User: How can a nanobody grip a small, acidic protein whose surface mixes charged and hydrophobic side chains? Burying a charge costs it its water, so the binder has to offer something in return.

The target, a carrier domain-containing protein from Candidatus Woesebacteria: MDKVNEIKSLLAEQIGVEAEDIKETDSFSEDLHMGPAEMADFSETLKKLEVDMAKIDFTNIETVGELLETLELHE

The starting nanobody: QVQLVETGGGLVQAGGSLRLSCATSGFISIILERGWYRQAPGKERELVASIDGDGTTNYADSVKGRFTISRDNAKNTISLEMNSLKPDDTAVYYCNIRAVLDPSDQNWGQGTQVTVSS

Folding the sequences together gives this model.
Amino acid sequence: MDKVNEIKSLLAEQIGVEAEDIKETDSFSEDLHMGPAEMADFSETLKKLEVDMAKIDFTNIETVGELLETLELHE
Amino acid sequence: QVQLVETGGGLVQAGGSLRLSCATSGFISIILERGWYRQAPGKERELVASIDGDGTTNYADSVKGRFTISRDNAKNTISLEMNSLKPDDTAVYYCNIRAVLDPSDQNWGQGTQVTVSS
Repeated sequence: MDKVNEIKSLLAEQIGVEAEDIKETDSFSEDLHMGPAEMADFSETLKKLEVDMAKIDFTNIETVGELLETLELHE
Repeated sequence: QVQLVETGGGLVQAGGSLRLSCATSGFISIILERGWYRQAPGKERELVASIDGDGTTNYADSVKGRFTISRDNAKNTISLEMNSLKPDDTAVYYCNIRAVLDPSDQNWGQGTQVTVSS
């Protein structure tokens, strides 16, 4: 749970919303309005974390929840 | 609760080498960065070397070219290889971890003493 909140807080800070307003069902493109530039910036933020970036493929990840599952942060 | 255990310190002559190791346990936050710090008597603790999740390293100017930080993800450890040691490198060396939301620079272990004799 704490790691989920950490990812949501990083995302919220980048896009200028409150972390509690981000839902796991939110689509990066449609609900959070992140275009290619915003997705690239977020990807750079994730690369600095000790997470397995080899699993992350944003062409196959549509929602916040799908990202969290790929990072194995849901338990 | 985070536990940080530094090992590998000792007494060495100038020009010598040491390899420090840091074992981490109990940490549950996403790690942003791991680092080695040192504190000489009468001085403030200073960053010596750091490494982030993508392997980008930073070094204090005083140790560039002589010290190398590395990370072993399988063992959840970081190491500091110290070469061409100088008396000015004498200090207690600490490792620490920076978390994404809650920097852990206030959770220090006992450290490991490095003493470089001339």

Model: None of these binders has been made or assayed, so all structures and outcomes are predictions. Numbering runs sequentially along each chain, without an antibody scheme. The starting design, our first running best, has no reliably modelled pose.

User: Is the D52W variant predicted to bind more strongly than the running best?

Model: No, more weakly. Replacing the binder's Asp52 in CDR2 with a large aromatic ring leaves the pose uncertain, so no contact explains the decline.

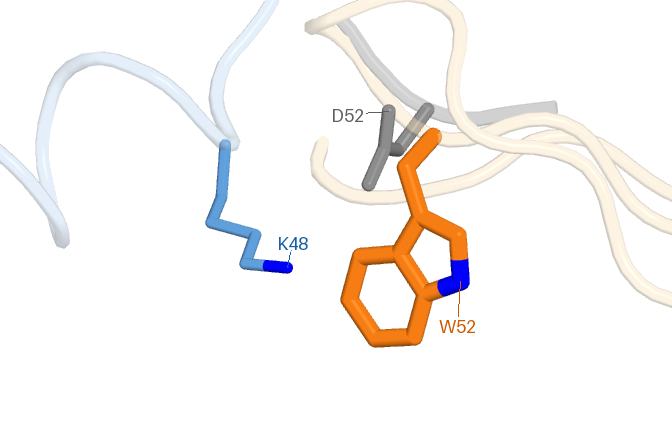
D52W near target Lys48, with the old side chain gray, the new one orange and target residues blue. These views use one predicted model apiece and draw its polar contacts as dashes; some don't hold up in repeat predictions, and the text doesn't count them.

User: Does I30R+D52Q undermine the running best?

Model: Yes, predicted binding falls. The binder gains a positive charge in CDR1 and loses a negative one in CDR2. That might seem to suit an acidic target, but no dependable pose emerges.

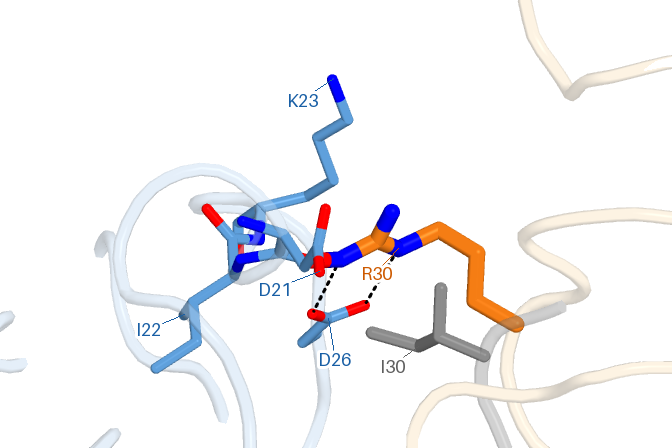
I30R near target Asp21, Ile22, Lys23 and Asp26, with the old binder overlaid on the new pose.

User: Does A99P improve predicted binding?

Model: Yes, and it becomes the running best, now with a defined pose. The binder's Pro99 makes no consistent contact with the target. Proline restricts the backbone, so it may help by shaping CDR3.

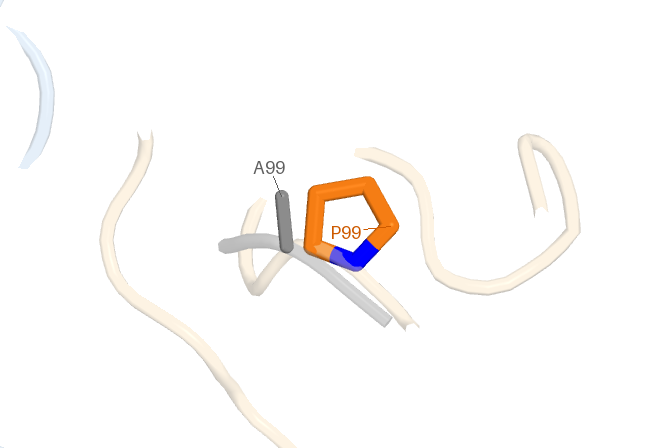
A99P, with no target residue close enough to draw.

User: Is the expected effect of I31Y+L32E on affinity positive, negative or null?

Model: Strongly negative. In CDR1, Ile31 rests against target Glu50 and shares a backbone hydrogen bond with it, while Leu32 grazes target Lys48 and Leu49. With a bulky ring and a new charge there, the pose becomes unreliable; either could be responsible.

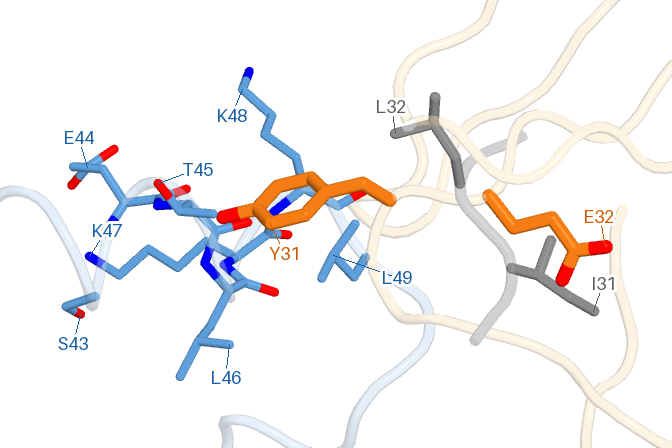
I31Y+L32E overlaid on the earlier pose, beside target Ser43 through Leu49.

User: Is G53S+D54N a stronger binder in the model?

Model: No, far weaker. In CDR2, Gly53 makes a backbone hydrogen bond with target Lys48, and Asp54 forms a salt bridge with the same lysine. The edits reduce backbone freedom and remove the charge, and the variant has no trustworthy pose.

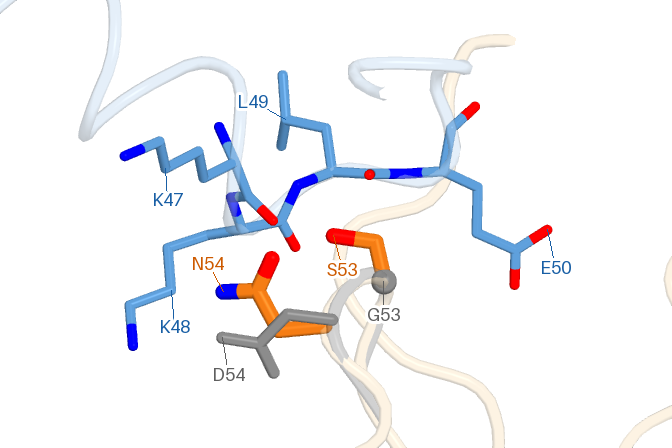
G53S+D54N overlaid on the earlier pose, beside target Lys47 through Glu50.

User: Does I31D+D54Y undercut what the running best does well?

Model: Yes, predicted binding drops sharply and the pose is uncertain. An acid replaces the isoleucine beside target Glu50, inviting repulsion, and tyrosine cannot keep the salt bridge to target Lys48. Their effects cannot be separated.

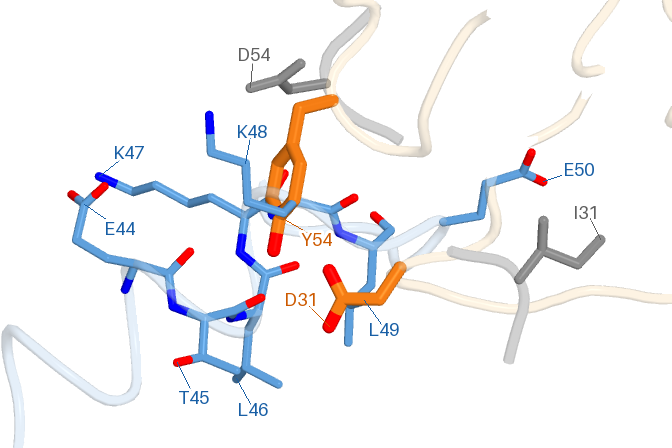
I31D+D54Y overlaid on the earlier pose, beside target Glu44 through Glu50.

User: Does I31Y+L32I improve computed binding?

Model: No, it makes it much worse, without a reliable pose. Even with binder position 32 kept hydrophobic, the result resembles I31Y+L32E. That casts suspicion on tyrosine beside target Glu50, although neither variant isolates it.

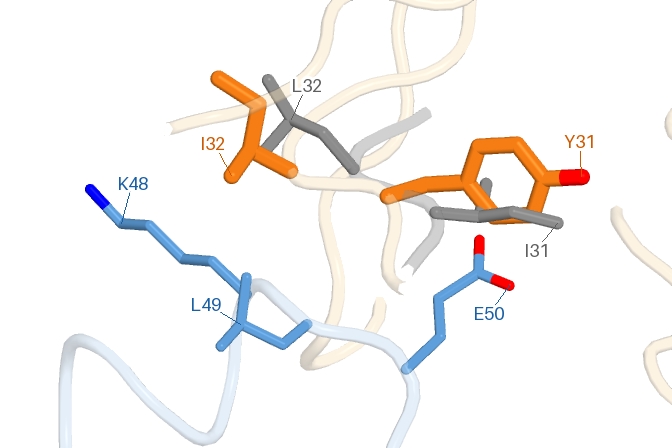
I31Y+L32I near target Lys48, Leu49 and Glu50.

User: Which way does L32R+D54V move predicted affinity?

Model: Steeply down, leaving the pose unresolved. Arginine brings a positive charge to where binder Leu32 brushes target Lys48, while valine removes that lysine's acidic partner. Either could contribute.

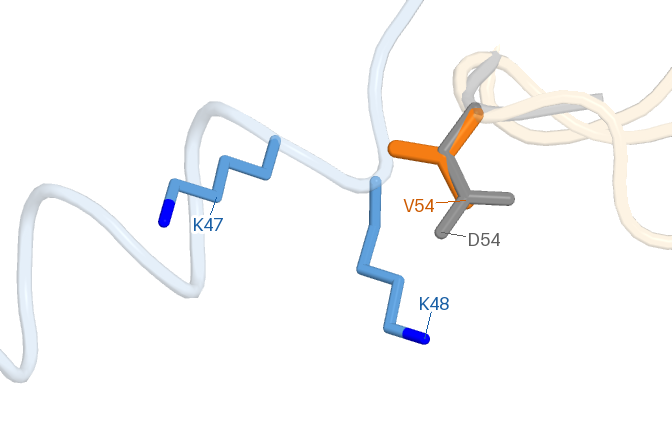
D54V overlaid on the earlier pose, near target Lys47 and Lys48.

User: Is G53E+L101N expected to bind more tightly?

Model: No, far less tightly, with no settled pose. Glutamate may disturb the CDR2 backbone that bonds to target Lys48. In CDR3, polar asparagine replaces a leucine lying against target Glu6, Ser9 and Leu10, so two separate contact areas change together.

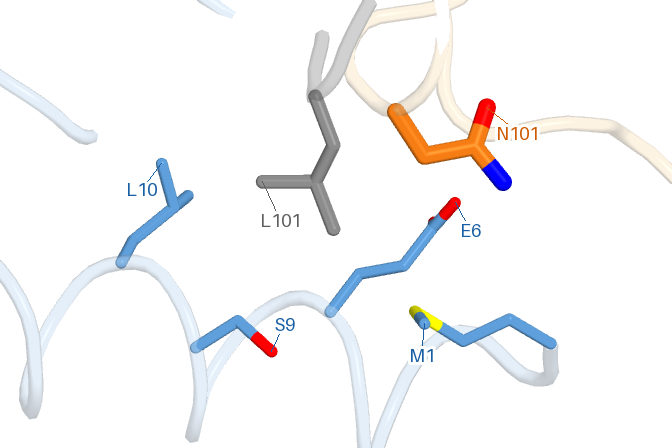
L101N overlaid on the earlier pose, near target Met1, Glu6, Ser9 and Leu10.

User: Does I28D+L30's neighbourhood in CDR1 tolerate change, with I28D+I30L, or is the running best undermined?

Model: The pair builds on it, improving predicted binding, and both edits are carried forward. Binder Ile28 skims target Met1, Lys3 and Glu6; Asp28 skims only the first two. Leu30 keeps the isoleucine's packing against target Lys3, Glu6 and Leu49 and its backbone hydrogen bond to Glu6, but gives up Ile7 and Val51.

Elsewhere, binder Asp54 now leans on target Lys48 and sits near the like-charged Glu44. Binder Ile31 loses its backbone bond to target Glu50, framework Arg71 its salt bridge to Glu50, and Val100 its contact with target Leu10. These contacts do not readily explain the gain, though an acid near Lys3 or leucine's shape might help.

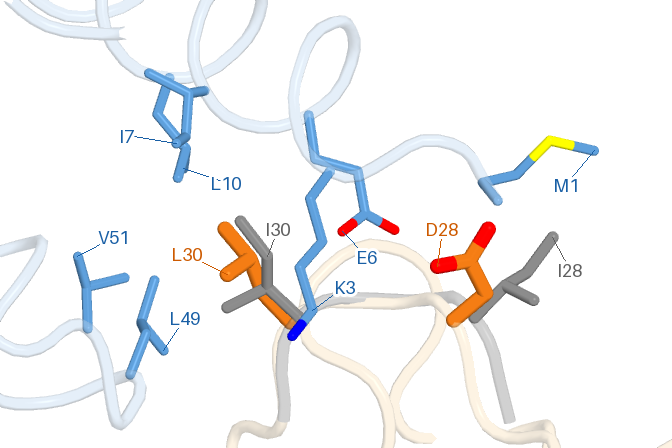
I28D+I30L near target Met1, Lys3, Glu6, Ile7, Leu10, Leu49 and Val51.

User: Does L101F improve modelled binding?

Model: Yes, and it joins the running best. In the current pose, binder Leu101 rests only on target Glu6, whereas phenylalanine also reaches Ser9 and Leu10. Its broad ring probably covers this helix face better. Binder Asp54 also picks up contact with target Lys47.

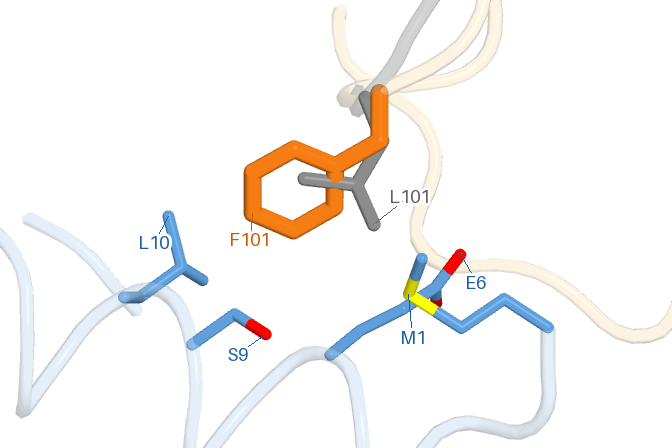
L101F near target Met1, Glu6, Ser9 and Leu10.

User: Is the predicted effect of I31L+L32F positive, negative or null?

Model: Heavily negative. Binder Ile31 and Leu32 sit against target Glu50 and Leu49, respectively, and the variant has no dependable pose. Both replacements are hydrophobic, which suggests that shape matters in this stretch of CDR1.

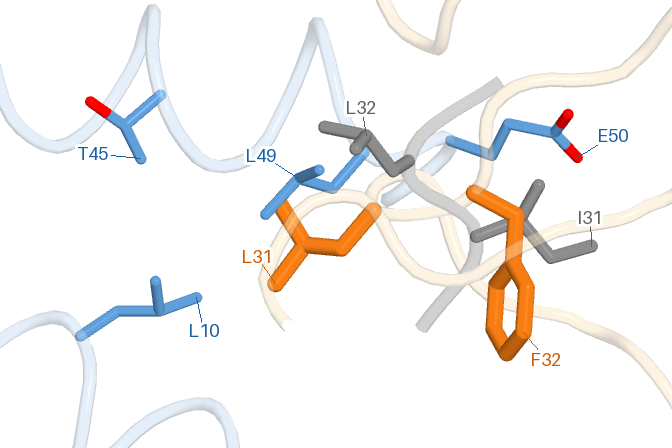
I31L+L32F overlaid on the earlier pose, near target Leu10, Thr45, Leu49 and Glu50.

User: Is L30F predicted to be a stronger binder?

Model: No, about equivalent, so the binder keeps Leu30. The ring retains leucine's contacts with target Lys3, Glu6 and Leu49 and adds Ile7 and Val51. There appears to be room for it, but touching more residues brings no clear benefit.

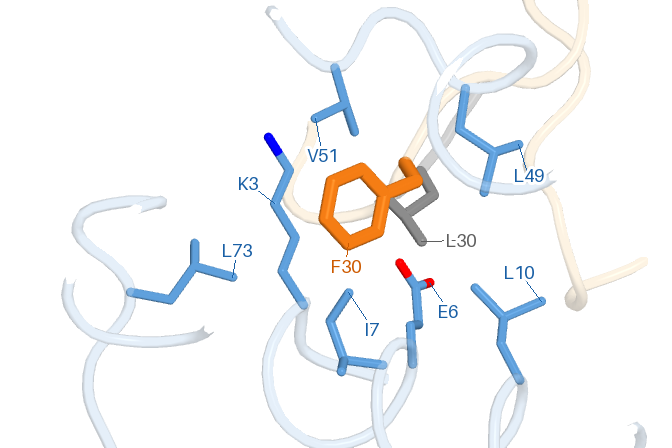
L30F near target Lys3, Glu6, Ile7, Leu10, Leu49, Val51 and Leu73.

User: Does S29N+V100A weaken the running best?

Model: No, predicted binding improves, and both edits are kept. Binder Asn29 preserves serine's hydrogen bond to target Glu6, packs against that residue and adds a hydrogen bond to the backbone of target Met1. Ala100 still touches target Leu49, as valine does, while binder Asp54 leaves target Lys47. The amide's extra reach is a plausible cause, but alanine may contribute too.

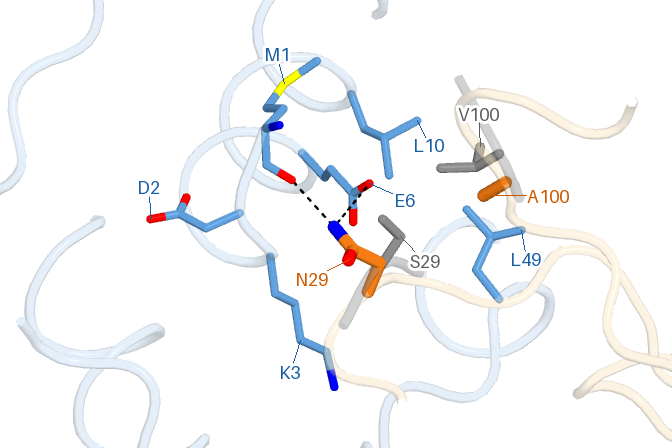
S29N+V100A near target Met1, Asp2, Lys3, Glu6, Leu10 and Leu49.

User: Does going back with L30I improve predicted binding?

Model: No, it makes it much worse. Isoleucine keeps leucine's contacts and adds target Ile7, and binder Ile31 regains its backbone bond to target Glu50. However, binder Arg34, Asp54 and Phe101 lose their packing on target Glu50, Lys48 and Leu10, respectively. Unlike leucine and phenylalanine, isoleucine branches right beside the backbone, which may shift how the binder sits.

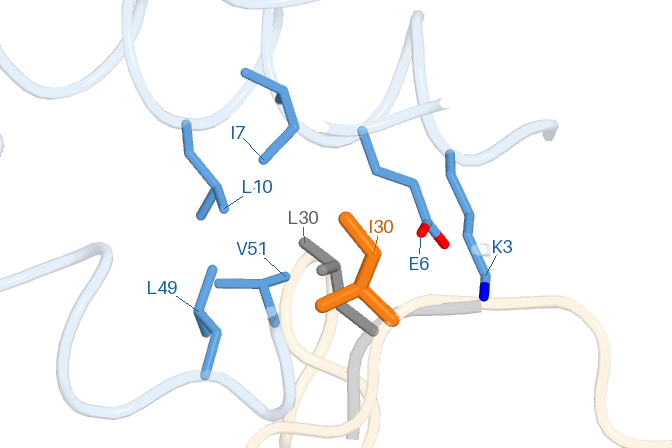
L30I near target Lys3, Glu6, Ile7, Leu10, Leu49 and Val51.

User: What does F101T do to computed affinity?

Model: It lowers it greatly. Binder Phe101 now spans target Met1, Glu6, Ser9 and Leu10. Threonine hydrogen-bonds to Glu6 but covers only that residue and Leu10, while binder Leu30 slips off target Leu49 and Arg34 loses its packing on target Glu50. The new bond apparently cannot repay the lost coverage.

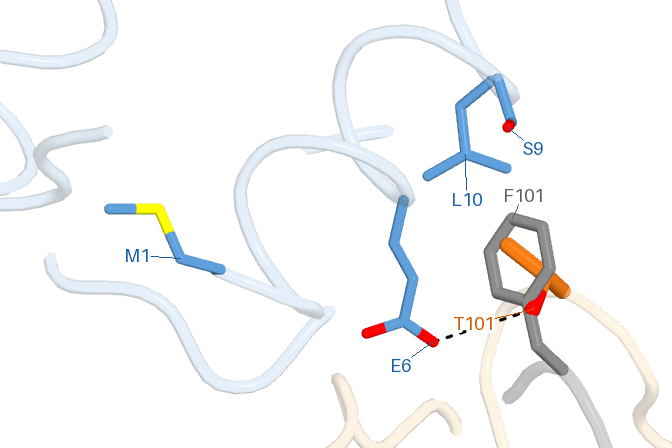
F101T near target Met1, Glu6, Ser9 and Leu10.

User: Is F101A expected to bind more strongly?

Model: No, far more weakly. Alanine only grazes target Glu6, and binder Asp54 shifts from target Lys48 to Lys47. Since a small nonpolar residue also fares badly, binder position 101 seems to need bulk.

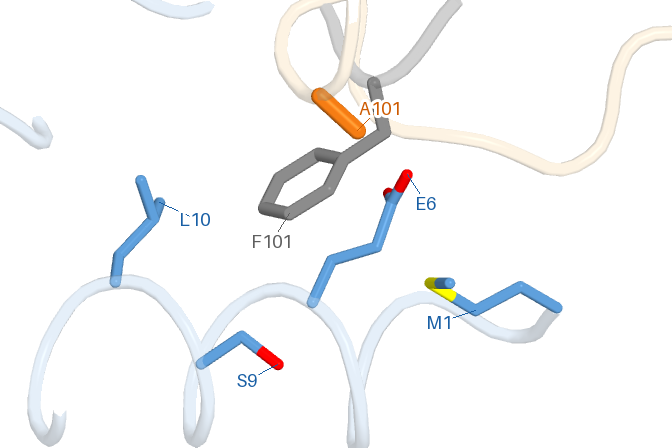
F101A near target Met1, Glu6, Ser9 and Leu10.

User: Does D54S undermine the running best?

Model: Yes, predicted binding falls a long way. Serine removes the like charge near target Glu44 and makes a backbone hydrogen bond with target Lys47, but gives up aspartate's contact with Lys48. Binder Leu30, Arg34 and Phe101 also lose packing on target Leu49, Glu50 and Leu10, respectively. An acid beside Lys48 may steady the whole pose, consistent with the earlier paired edits here.

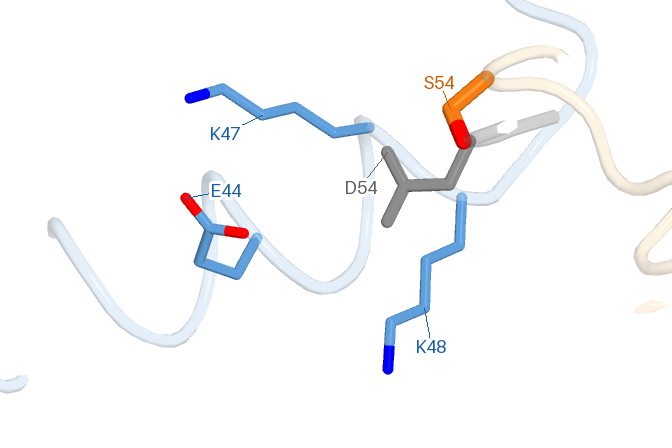
D54S near target Glu44, Lys47 and Lys48.

User: Which design is best overall, and what does this target want?

Model: The best carries I28D+S29N+I30L+A99P+V100A+L101F, with a confidently modelled interface and far better predicted binding than the start.

Its sequence: QVQLVETGGGLVQAGGSLRLSCATSGFDNLILERGWYRQAPGKERELVASIDGDGTTNYADSVKGRFTISRDNAKNTISLEMNSLKPDDTAVYYCNIRPAFDPSDQNWGQGTQVTVSS

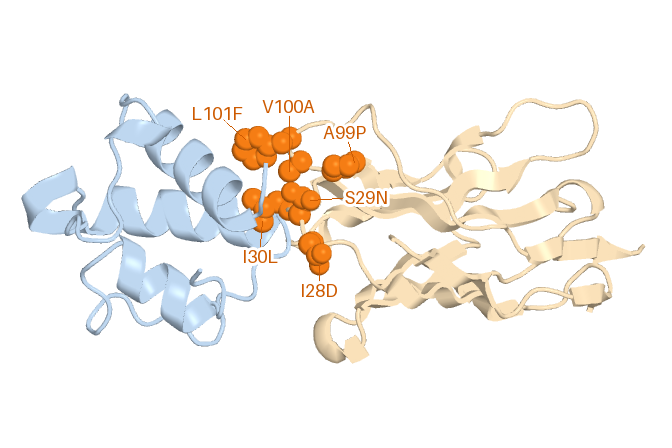
The final complex, target pale blue and binder pale orange, with side chains that differ from the start as orange spheres.

At the target's N-terminal helix, the predictions favor a broad hydrophobic side chain at binder position 101, covering Met1, Glu6, Ser9 and Leu10. They favor leucine or phenylalanine at 30, against target Lys3, Glu6 and Leu49. Asn29 supplies hydrogen bonds to target Met1 and Glu6, although its benefit is seen only alongside Ala100, which touches target Leu49. Pro99 seems to help indirectly.

Around target Lys48, they favor keeping the binder's Asp54, with Gly53 providing a backbone hydrogen bond. Target Glu50 is met by binder Ile31 and by salt bridges from Arg34 and Arg71, two arginines that no variant changes.

The predictions argue against isoleucine at binder position 30, small residues at 101 and losing the acid at 54. Changes at 31, 32 and 53 also fare poorly, though the evidence there comes only from paired edits.